# A minibinder against an alpha/beta fold family hydrolase from Pseudomonadota

Target hydrolase: MYVDGVIELNAALITAHPQVYAGLAADDLKTHLDAVRTFLGLCFQVRPDTETFERLLANAAMASWTMTRATPSMTVAVAEGLPKAQVPVLLLYGGKDSLVNVQPSIARARQLNARIQSTVYEHSGHAPFLEEAQRFNHDPATFVESAVAAGKNSD

Starting binder: SKDIKKMKFFLKYFNSNFNSKEIKEFIKEQSDRLKSLKDSGASDEDYFLFYAFLLIFFGYFFIV

A model of the two together, with the target as the first chain:
């Protein structure tokens, strides 16, 4: 399962927020903290309540720059891994995601692996697990159950 | 419970499938934070918000 993920580092797949992305990597603490808050705000079609947003922001602020440095390596490995996947793959995207270009990303993923499945949460941004939590909890469980059933049948 | 097991699987997956210094440092950092949450007697909501933070900023993990 892949949630709102970048398939590869390609301008067609990622919405342009150059100051935000640069700020997430910045050594200047004020620049970094401002970028983290702005990035978190961009994640939601409907912003969560103040307490939830503040706790998410606090968790992000406690993460070291290791998170920002690691992200490009993970994106490259996803593009290399999709053609090799021997297991079922589910892509979940928020249809209102302002960080990831959803339809081009699904199209690129299907080019890399024609068997992928995708689900679009048409009213969610980058966080369908918060914005449409009930549906999100159902869809991954249903996908896992179907994959387990297929595995048992092949034995 | 289920959230802790999912986080351990998430971290194990990245450690096994990504071999960059940056990913290894990130995995160690998040493992240490998860241990600190456990030692503090964290609630299910504390774990959920920790997982939500990871999904928001990393945007993916791979499960079968």
């Amino acid at each position: 399962m892949y949630v709102d993920g970048v398939i590869e580092l390609n301008a067609a797949l990622i919405t342009a927020h150059p100051q935000v992305y640069a700020g997430l990597a910045a050594d200047d603490l004020k620049t970094h903290l401002d970028a983290v808050r702005t990035f978190l705000g961009l994640c939601f079609q409907v912003r969560p309540d103040t307490e939830t947003f503040e706790r998410l922001l606090a968790n992000a602020a406690m993460a070291s720059w290791t998170m920002t440095r690691a992200t490009p390596s993970m994106t490259v490995a996803v593009a290399e891994g999709l053609p090799k996947a021997q297991v079922p793959v589910l892509l979940l995207y928020g249809g209102k995601d302002s960080l990831v270009n959803v339809q081009p990303s699904i199209a690129r993923a299907r080019q890399l692996n024609a068997r992928i499945q995708s689900t679009v949460y048409e009213h969610s941004g980058h966080a369908p697990f918060l914005e449409e939590a009930q549906r999100f909890n159902h869809d991954p469980a249903t996908f896992v159950e179907s994959a387990v059933a297929a595995g048992k049948n092949s034995d | 419970s289920k959230d802790i097991k999912k986080m351990k699987f998430f971290l194990k997956y990245f450690n096994s499938n990504f071999n960059s210094k940056e990913i290894k440092e990130f995995i160690k950092e998040q493992s240490d934070r998860l241990k600190s949450l456990k030692d503090s007697g964290a609630s299910d909501e504390d774990y959920f918000l920790f997982y939500a933070f990871l999904l928001i900023f990393f945007g993916y993990f791979f499960i079968v």

All structures here were computed, and the effect of each mutation was inferred from the predicted interface rather than measured.

## The second helix and the loop before it

Round 1 tested Arg33Met against the starting design, the first reference. Predicted binding was weaker. Arg33, in the binder's second helix, had hydrogen-bonded to the side chain and backbone of target Asn59 and rested against Met62. With methionine, the binder could not be placed reliably. Methionine keeps much of arginine's length but has no side-chain hydrogen-bond donors, so the bonds to Asn59 probably helped hold the binder in position.

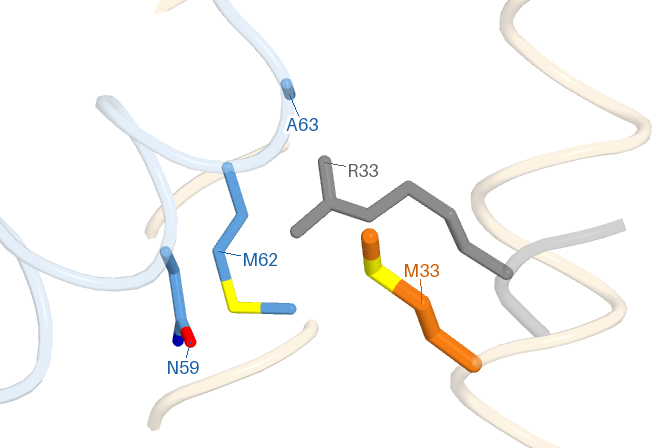
Arg33Met beside target Asn59, Met62 and Ala63, with the old side chain in gray, the new one in orange and target residues in blue. Here and below, any dashes link polar atoms that lie close in one sampled model; the description keeps to bonds found in a majority of the models.

Round 2 combined Phe26Leu/Arg33Lys/Leu49Ile, and the modelled interface deteriorated sharply. Binder Phe26 had lain against target Met67 and Ala70, Arg33 had bonded to Asn59, and Leu49, in the third helix, had touched target Arg55 and Leu56. Although each substitution kept its chemical class, the variant had no dependable placement. A smaller hydrophobic surface, a different donor geometry and branching close to the helix backbone could all have contributed.

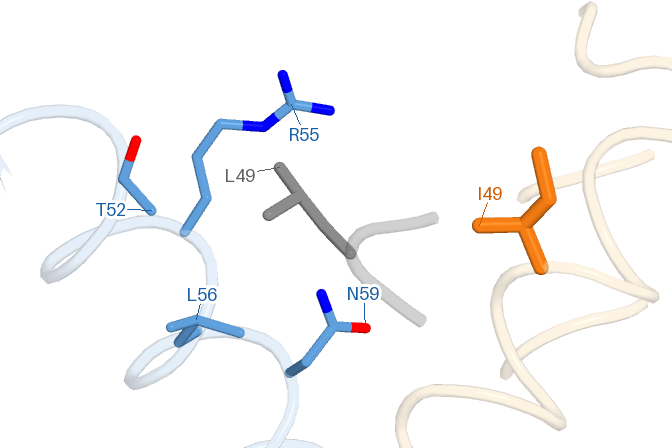
Leu49Ile near target Thr52, Arg55, Leu56 and Asn59, with the variant laid onto the earlier design's pose.

In round 3, Phe18Tyr was computed to be favorable and became the reference. This binder loop residue had touched target Met74 and Ala77, whereas tyrosine kept only Ala77. Elsewhere, binder Glu45, Phe61 and Phe62 gained packing with target Arg55, Tyr2 and Met1, respectively. The added hydroxyl made no hydrogen bond to the target in this model, so the local contacts did not explain the gain.

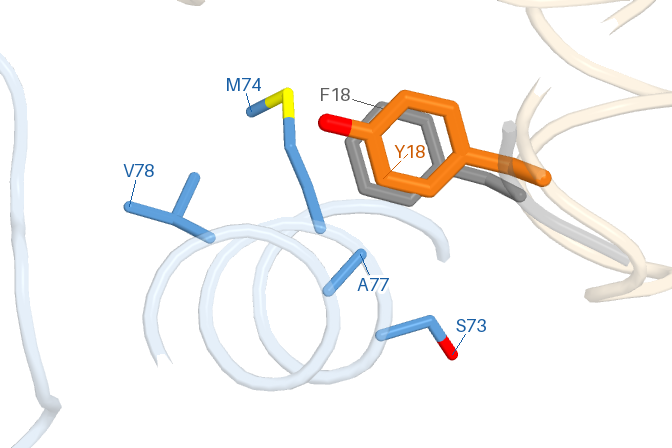
Phe18Tyr with target Ser73, Met74, Ala77 and Val78.

## The third helix and the first two helices

Round 4 introduced Leu55Arg/Tyr60Pro in the binder's third helix. Predicted binding was stronger, and both mutations were carried forward. Leu55 had touched target Phe129. Arginine kept that contact, reached Val3 and formed a salt bridge with Glu145, its long stem and charged tip suiting a hydrophobic patch with an acid nearby.

Binder Tyr60 had only grazed target Met1, Tyr2 and Val3. With proline there, the backbone hydrogen-bonded to target Tyr2 and Val6. Proline restricts the chain and may have shaped the helix end to meet the target's N-terminal loop. Binder Phe9 also gained target Val148 and Ala149, and Tyr18 regained Met74. Neither mutation was tested alone, so the credit belonged to the pair.

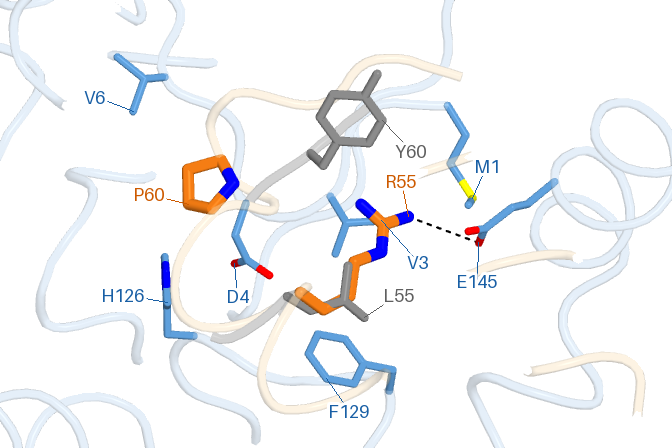
Tyr60Pro and Leu55Arg with target Met1, Val3, Asp4, Val6, His126, Phe129 and Glu145, the old binder laid onto the new pose.

Round 5, Phe9Tyr/Phe26Ser/Arg33Lys, gave far weaker predicted binding. In the binder's first helix, Tyr9 lost the contacts phenylalanine had made with target Val148 and Ala149. Ser26 exchanged packing against target Met67 for a hydrogen bond to its backbone, and Lys33 bonded to the backbone of Met62 instead of holding Asn59. Binder Phe58 also lost target Met74. The new polar contacts apparently did not make up for those given up, though no single mutation could be blamed.

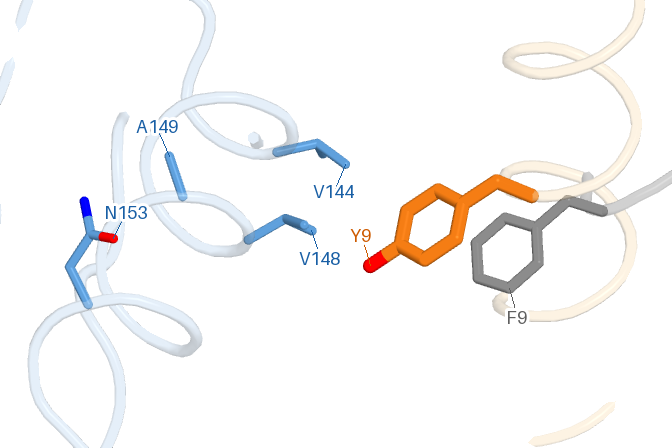
Phe9Tyr near target Val144, Val148, Ala149 and Asn153.

Lys5Glu/Phe26Ser followed in round 6 and was computed to be unfavorable. Binder Lys5 had only brushed target Ala149, and glutamate found no lasting partner. Ser26 still touched target Met67 and hydrogen-bonded to its backbone and to Ser64. However, the binder shifted, separating its Phe9 from target Val148 and breaking the bonds from its Tyr51 and Arg55 to Glu145. A large ring at position 26 may help set the binder's orientation, although the charge reversal at position 5 could also have mattered.

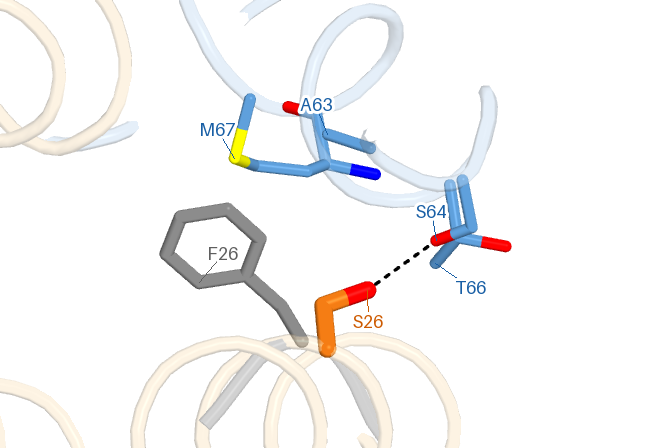
Phe26Ser with target Ala63, Ser64, Thr66 and Met67.

With Lys6Met/Arg55His/Phe58Trp in round 7, the modelled interface deteriorated. Binder Lys6 had skimmed target Glu145 and Ser146, while methionine made no persistent contact. His55 kept target Val3 and Phe129 and bonded to the Val3 backbone, but this shorter, mostly neutral side chain lost the Glu145 salt bridge. Trp58 added target Ala70 to the Met67 and Met74 contacts of phenylalanine. That extra packing may have been outweighed by losses around Glu145, since binder Tyr51 also let go of it and Phe9 left nearby Val148 and Ala149.

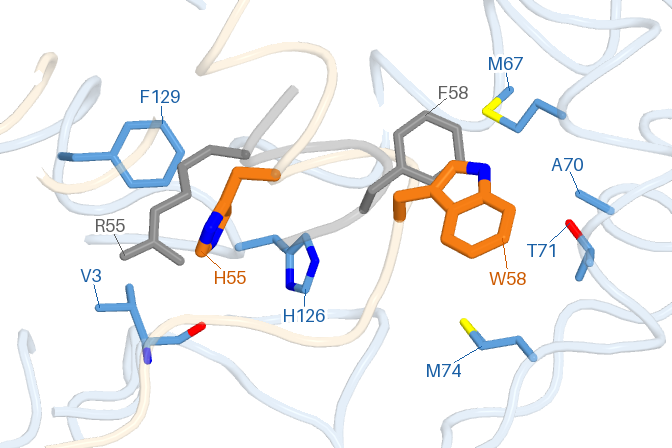
Arg55His and Phe58Trp among target Val3, Met67, Ala70, Thr71, Met74, His126 and Phe129.

## The third helix and the C-terminal tail

Round 8 tested Ala52Gln/Val64Gln. The modelled interface improved, making this the new reference. Binder Ala52 had touched target Phe129, and the longer glutamine lay against Leu130 instead. At the binder's C terminus, Gln64 kept the backbone hydrogen bond to target Met1 but gave up valine's packing with Glu145 and Val148. Binder Glu29 gained a hydrogen bond to target Ser64 and Arg33 regained Met62, while Tyr51 lost Glu145. The binder may have settled more snugly along its second helix, but the contacts offered no clear explanation.

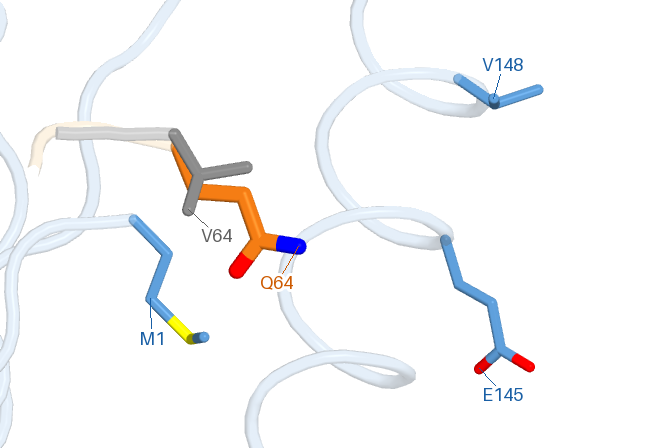
Val64Gln with target Met1, Glu145 and Val148.

Round 9 brought Glu45Ser/Leu49Tyr/Ile63Pro. Predicted binding was stronger, and all three entered the reference. Binder Ser45 replaced a salt bridge to target Arg55 with a hydrogen bond. Tyr49 preserved leucine's contacts with target Arg55 and Leu56, and added both packing and a hydrogen bond with Thr52. In the tail, Pro63 kept target Tyr2 but lost Val78. Tyrosine plausibly suited this mixed surface by offering a ring and a polar tip, though its contribution was not isolated.

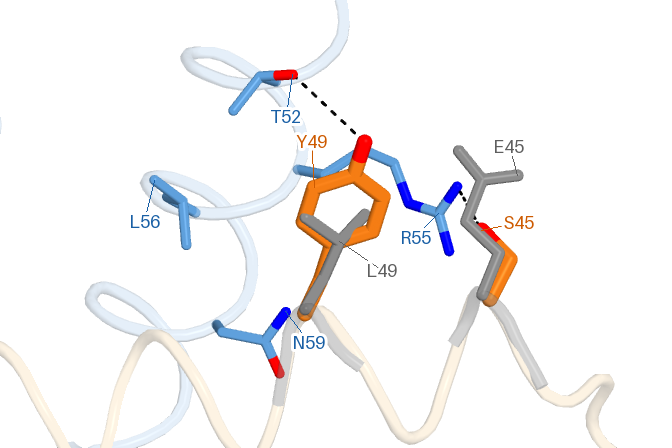
Leu49Tyr and Glu45Ser with target Thr52, Arg55, Leu56 and Asn59.

In round 10, Arg55Gln/Pro60Tyr/Phe61Glu was computed to be strongly unfavorable. In the reference, binder Arg55 leaned on target Phe129, by now without the Glu145 salt bridge. Pro60 lay along target Asp4, Gly5 and Val6, with a backbone bond to Val6, and Phe61 sat among Val6, Thr71, Met74 and Thr75. The variant's position was too uncertain to assign contacts. Putting a charge into Phe61's largely nonpolar site was a likely cost, but the other two mutations could have shared in the loss.

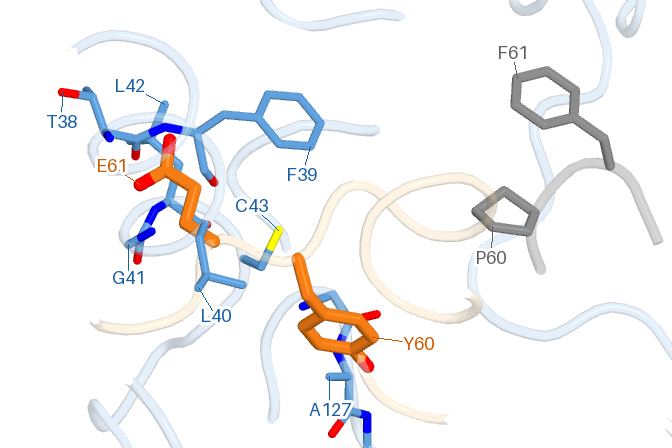
Pro60Tyr and Phe61Glu, with the variant laid onto the earlier design's pose and target residues 38–43 and 126–128 drawn.

## Around target Met67 and Met74

Asp3Tyr/Phe14Met, in round 11, left predicted binding about the same, and the reference stayed. Position 3 of the binder's first helix had no regular contact with the target as either residue. Phe14 had touched target Met74, and methionine did not hold that contact. It therefore seemed dispensable, perhaps because binder Ile23, Phe58 and Phe61 also covered Met74.

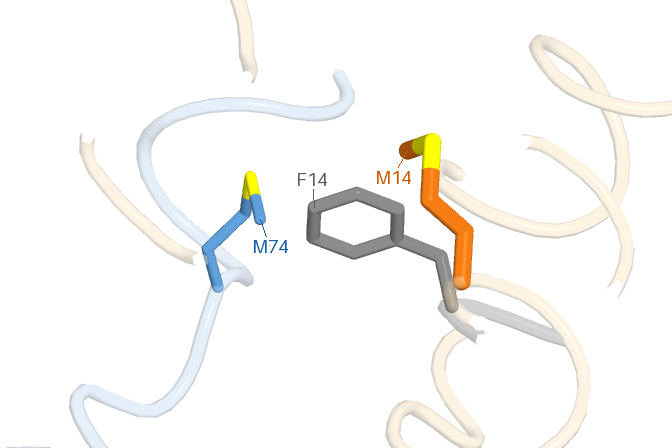
Phe14Met beside target Met74.

Round 12 tried Asp3Tyr/Ile23Val/Phe58Met, with little change in the modelled interface, and was not carried forward. Binder Tyr3 again found no partner. Shortening Ile23 to valine kept target Ala70 but lost Ser73 and Met74, while Met58 lost Met67 and only skimmed Met74. Binder Tyr18 picked up target Ser73 and Glu22 picked up Ala70, which may have compensated.

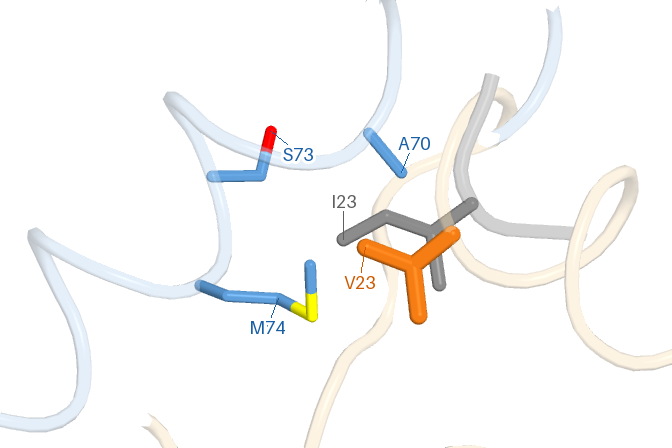
Ile23Val with target Ala70, Ser73 and Met74.

For Ile23Glu/Phe57Trp/Phe61Met in round 13, predicted binding was much weaker. Binder Ile23 had covered target Ala70, Ser73 and Met74. Phe57 had nestled among target Phe39, Leu40, Ala60 and Met67, and Phe61 had filled the site between Val6 and Met74. No trustworthy arrangement emerged for the variant. A charge against a mostly nonpolar surface, an oversized ring and the loss of another ring were all possible causes.

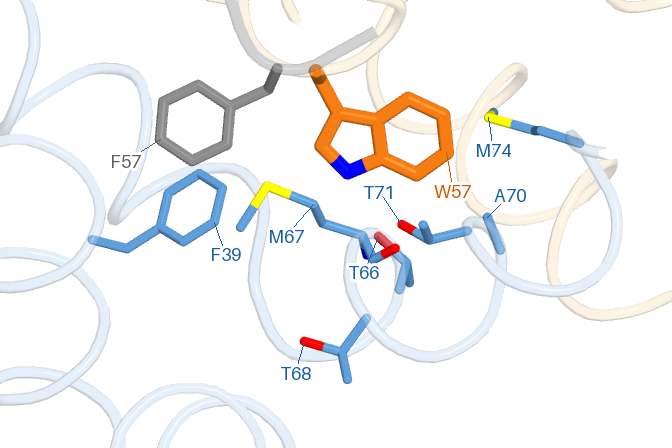
Phe57Trp near target Phe39, Thr66, Met67, Thr68, Ala70, Thr71 and Met74, with the variant laid onto the earlier design's pose.

Round 14 paired Phe57Ala/Phe61Met. The modelled interface deteriorated severely, and the binder's placement was again unresolved. Alanine removed the ring that had met target Phe39, Leu40, Ala60 and Met67, while methionine replaced the ring beside Val6 and Met74. This suggested that at least one of these phenylalanines was an anchor. Because rounds 13 and 14 shared Phe61Met, neither established the importance of Phe57 alone.

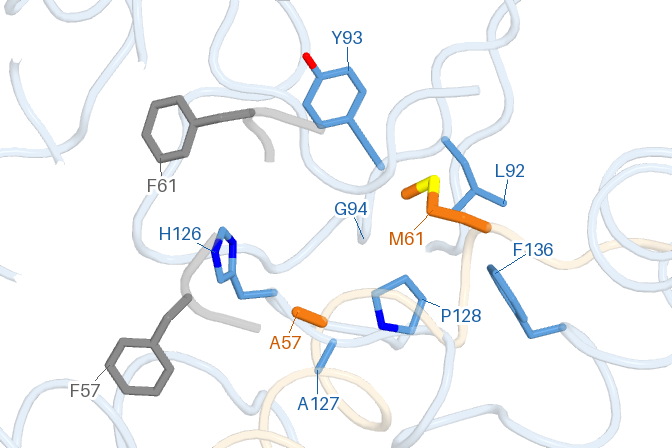
Phe61Met and Phe57Ala, with the variant laid onto the earlier design's pose and target Leu92, Tyr93, Gly94, His126, Ala127, Pro128 and Phe136 drawn.

Round 15 tested Ile23Val/Phe58Met, which was computed to be roughly neutral and left the reference in place. As in round 12, binder Val23 kept only target Ala70, Met58 just reached Met74, and Tyr18 and Glu22 gained neighboring contacts. The matching outcomes suggested that Asp3Tyr had mattered little.

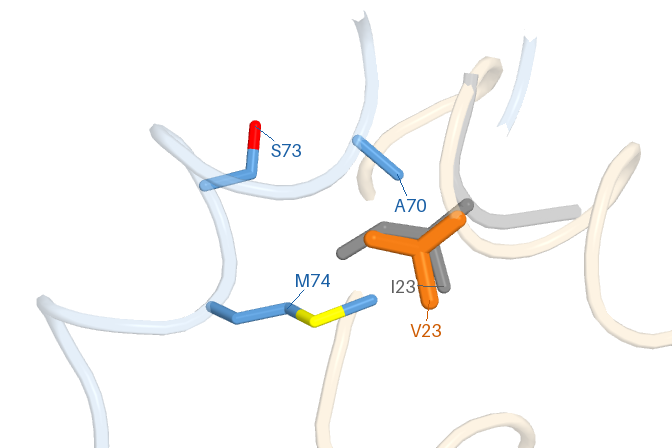
Ile23Val beside target Ala70, Ser73 and Met74.

Phe58Met alone, in round 16, made no appreciable difference to predicted binding and was not kept. Methionine retained target Met74 but lost Met67, which binder Phe26, Phe53 and Phe57 also covered in the reference. A flexible hydrophobic side chain thus appeared sufficient at position 58.

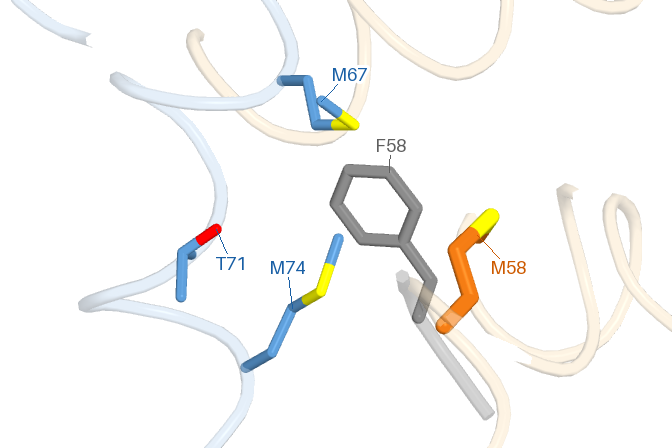
Phe58Met with target Met67, Thr71 and Met74.

## What the target wants from a binder

The best design was the reference from round 9, carrying Phe18Tyr/Glu45Ser/Leu49Tyr/Ala52Gln/Leu55Arg/Tyr60Pro/Ile63Pro/Val64Gln. Its interface was modelled with confidence, and its predicted binding was far stronger than that of the start.

Final binder: SKDIKKMKFFLKYFNSNYNSKEIKEFIKEQSDRLKSLKDSGASDSDYFYFYQFLRIFFGPFFPQ

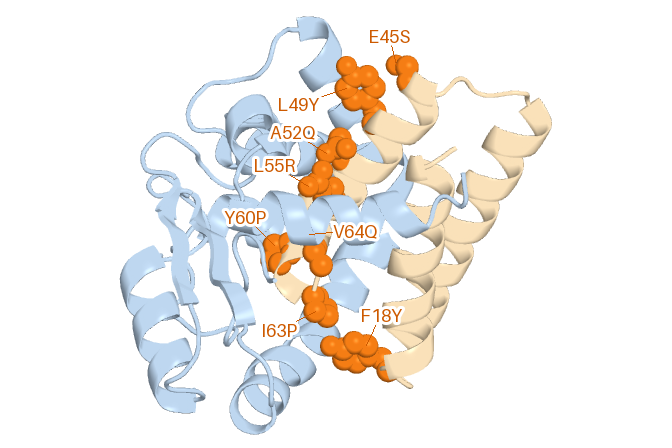
The whole final complex, with the target in pale blue, the binder in pale orange and side chains that differ from the start as orange spheres.

The predictions favored a hydrophobic core on the binder's third helix. Phe57 faced target Phe39, Leu40, Ala60 and Met67, and Phe61 faced Val6, Thr71, Met74 and Thr75. Binder Phe53, against target Ala60, Ala63 and Met67, and Ile56, against Cys43, Phe44, Leu56 and Phe129, completed this core but were never varied. From the second helix, Phe26 added a ring over target Met67 and Ala70.

Around the core, the models favored arginine at binder position 33 for hydrogen bonds to target Asn59, the clearest evidence for a single residue. Tyrosine was preferred at 18, ultimately bonding to the backbone of target Met74. Support for the rest came from combined mutations: Tyr49 against target Thr52, Ser45 joining Asp46 at target Arg55, Gln52 and binder Arg55 over target Leu130 and Phe129, and Pro60, Pro63 and Gln64 along the target's N-terminal loop.

Binder positions 3, 14, 23 and 58 tolerated the tested tyrosine, methionine, valine and methionine, respectively, without predicted gain. The predictions argued against replacing Arg33 and, less directly, against shrinking Phe26, altering Phe57 and Phe61 together, or placing acidic side chains at 23 or 61, where the binder meets the surface around target Met74.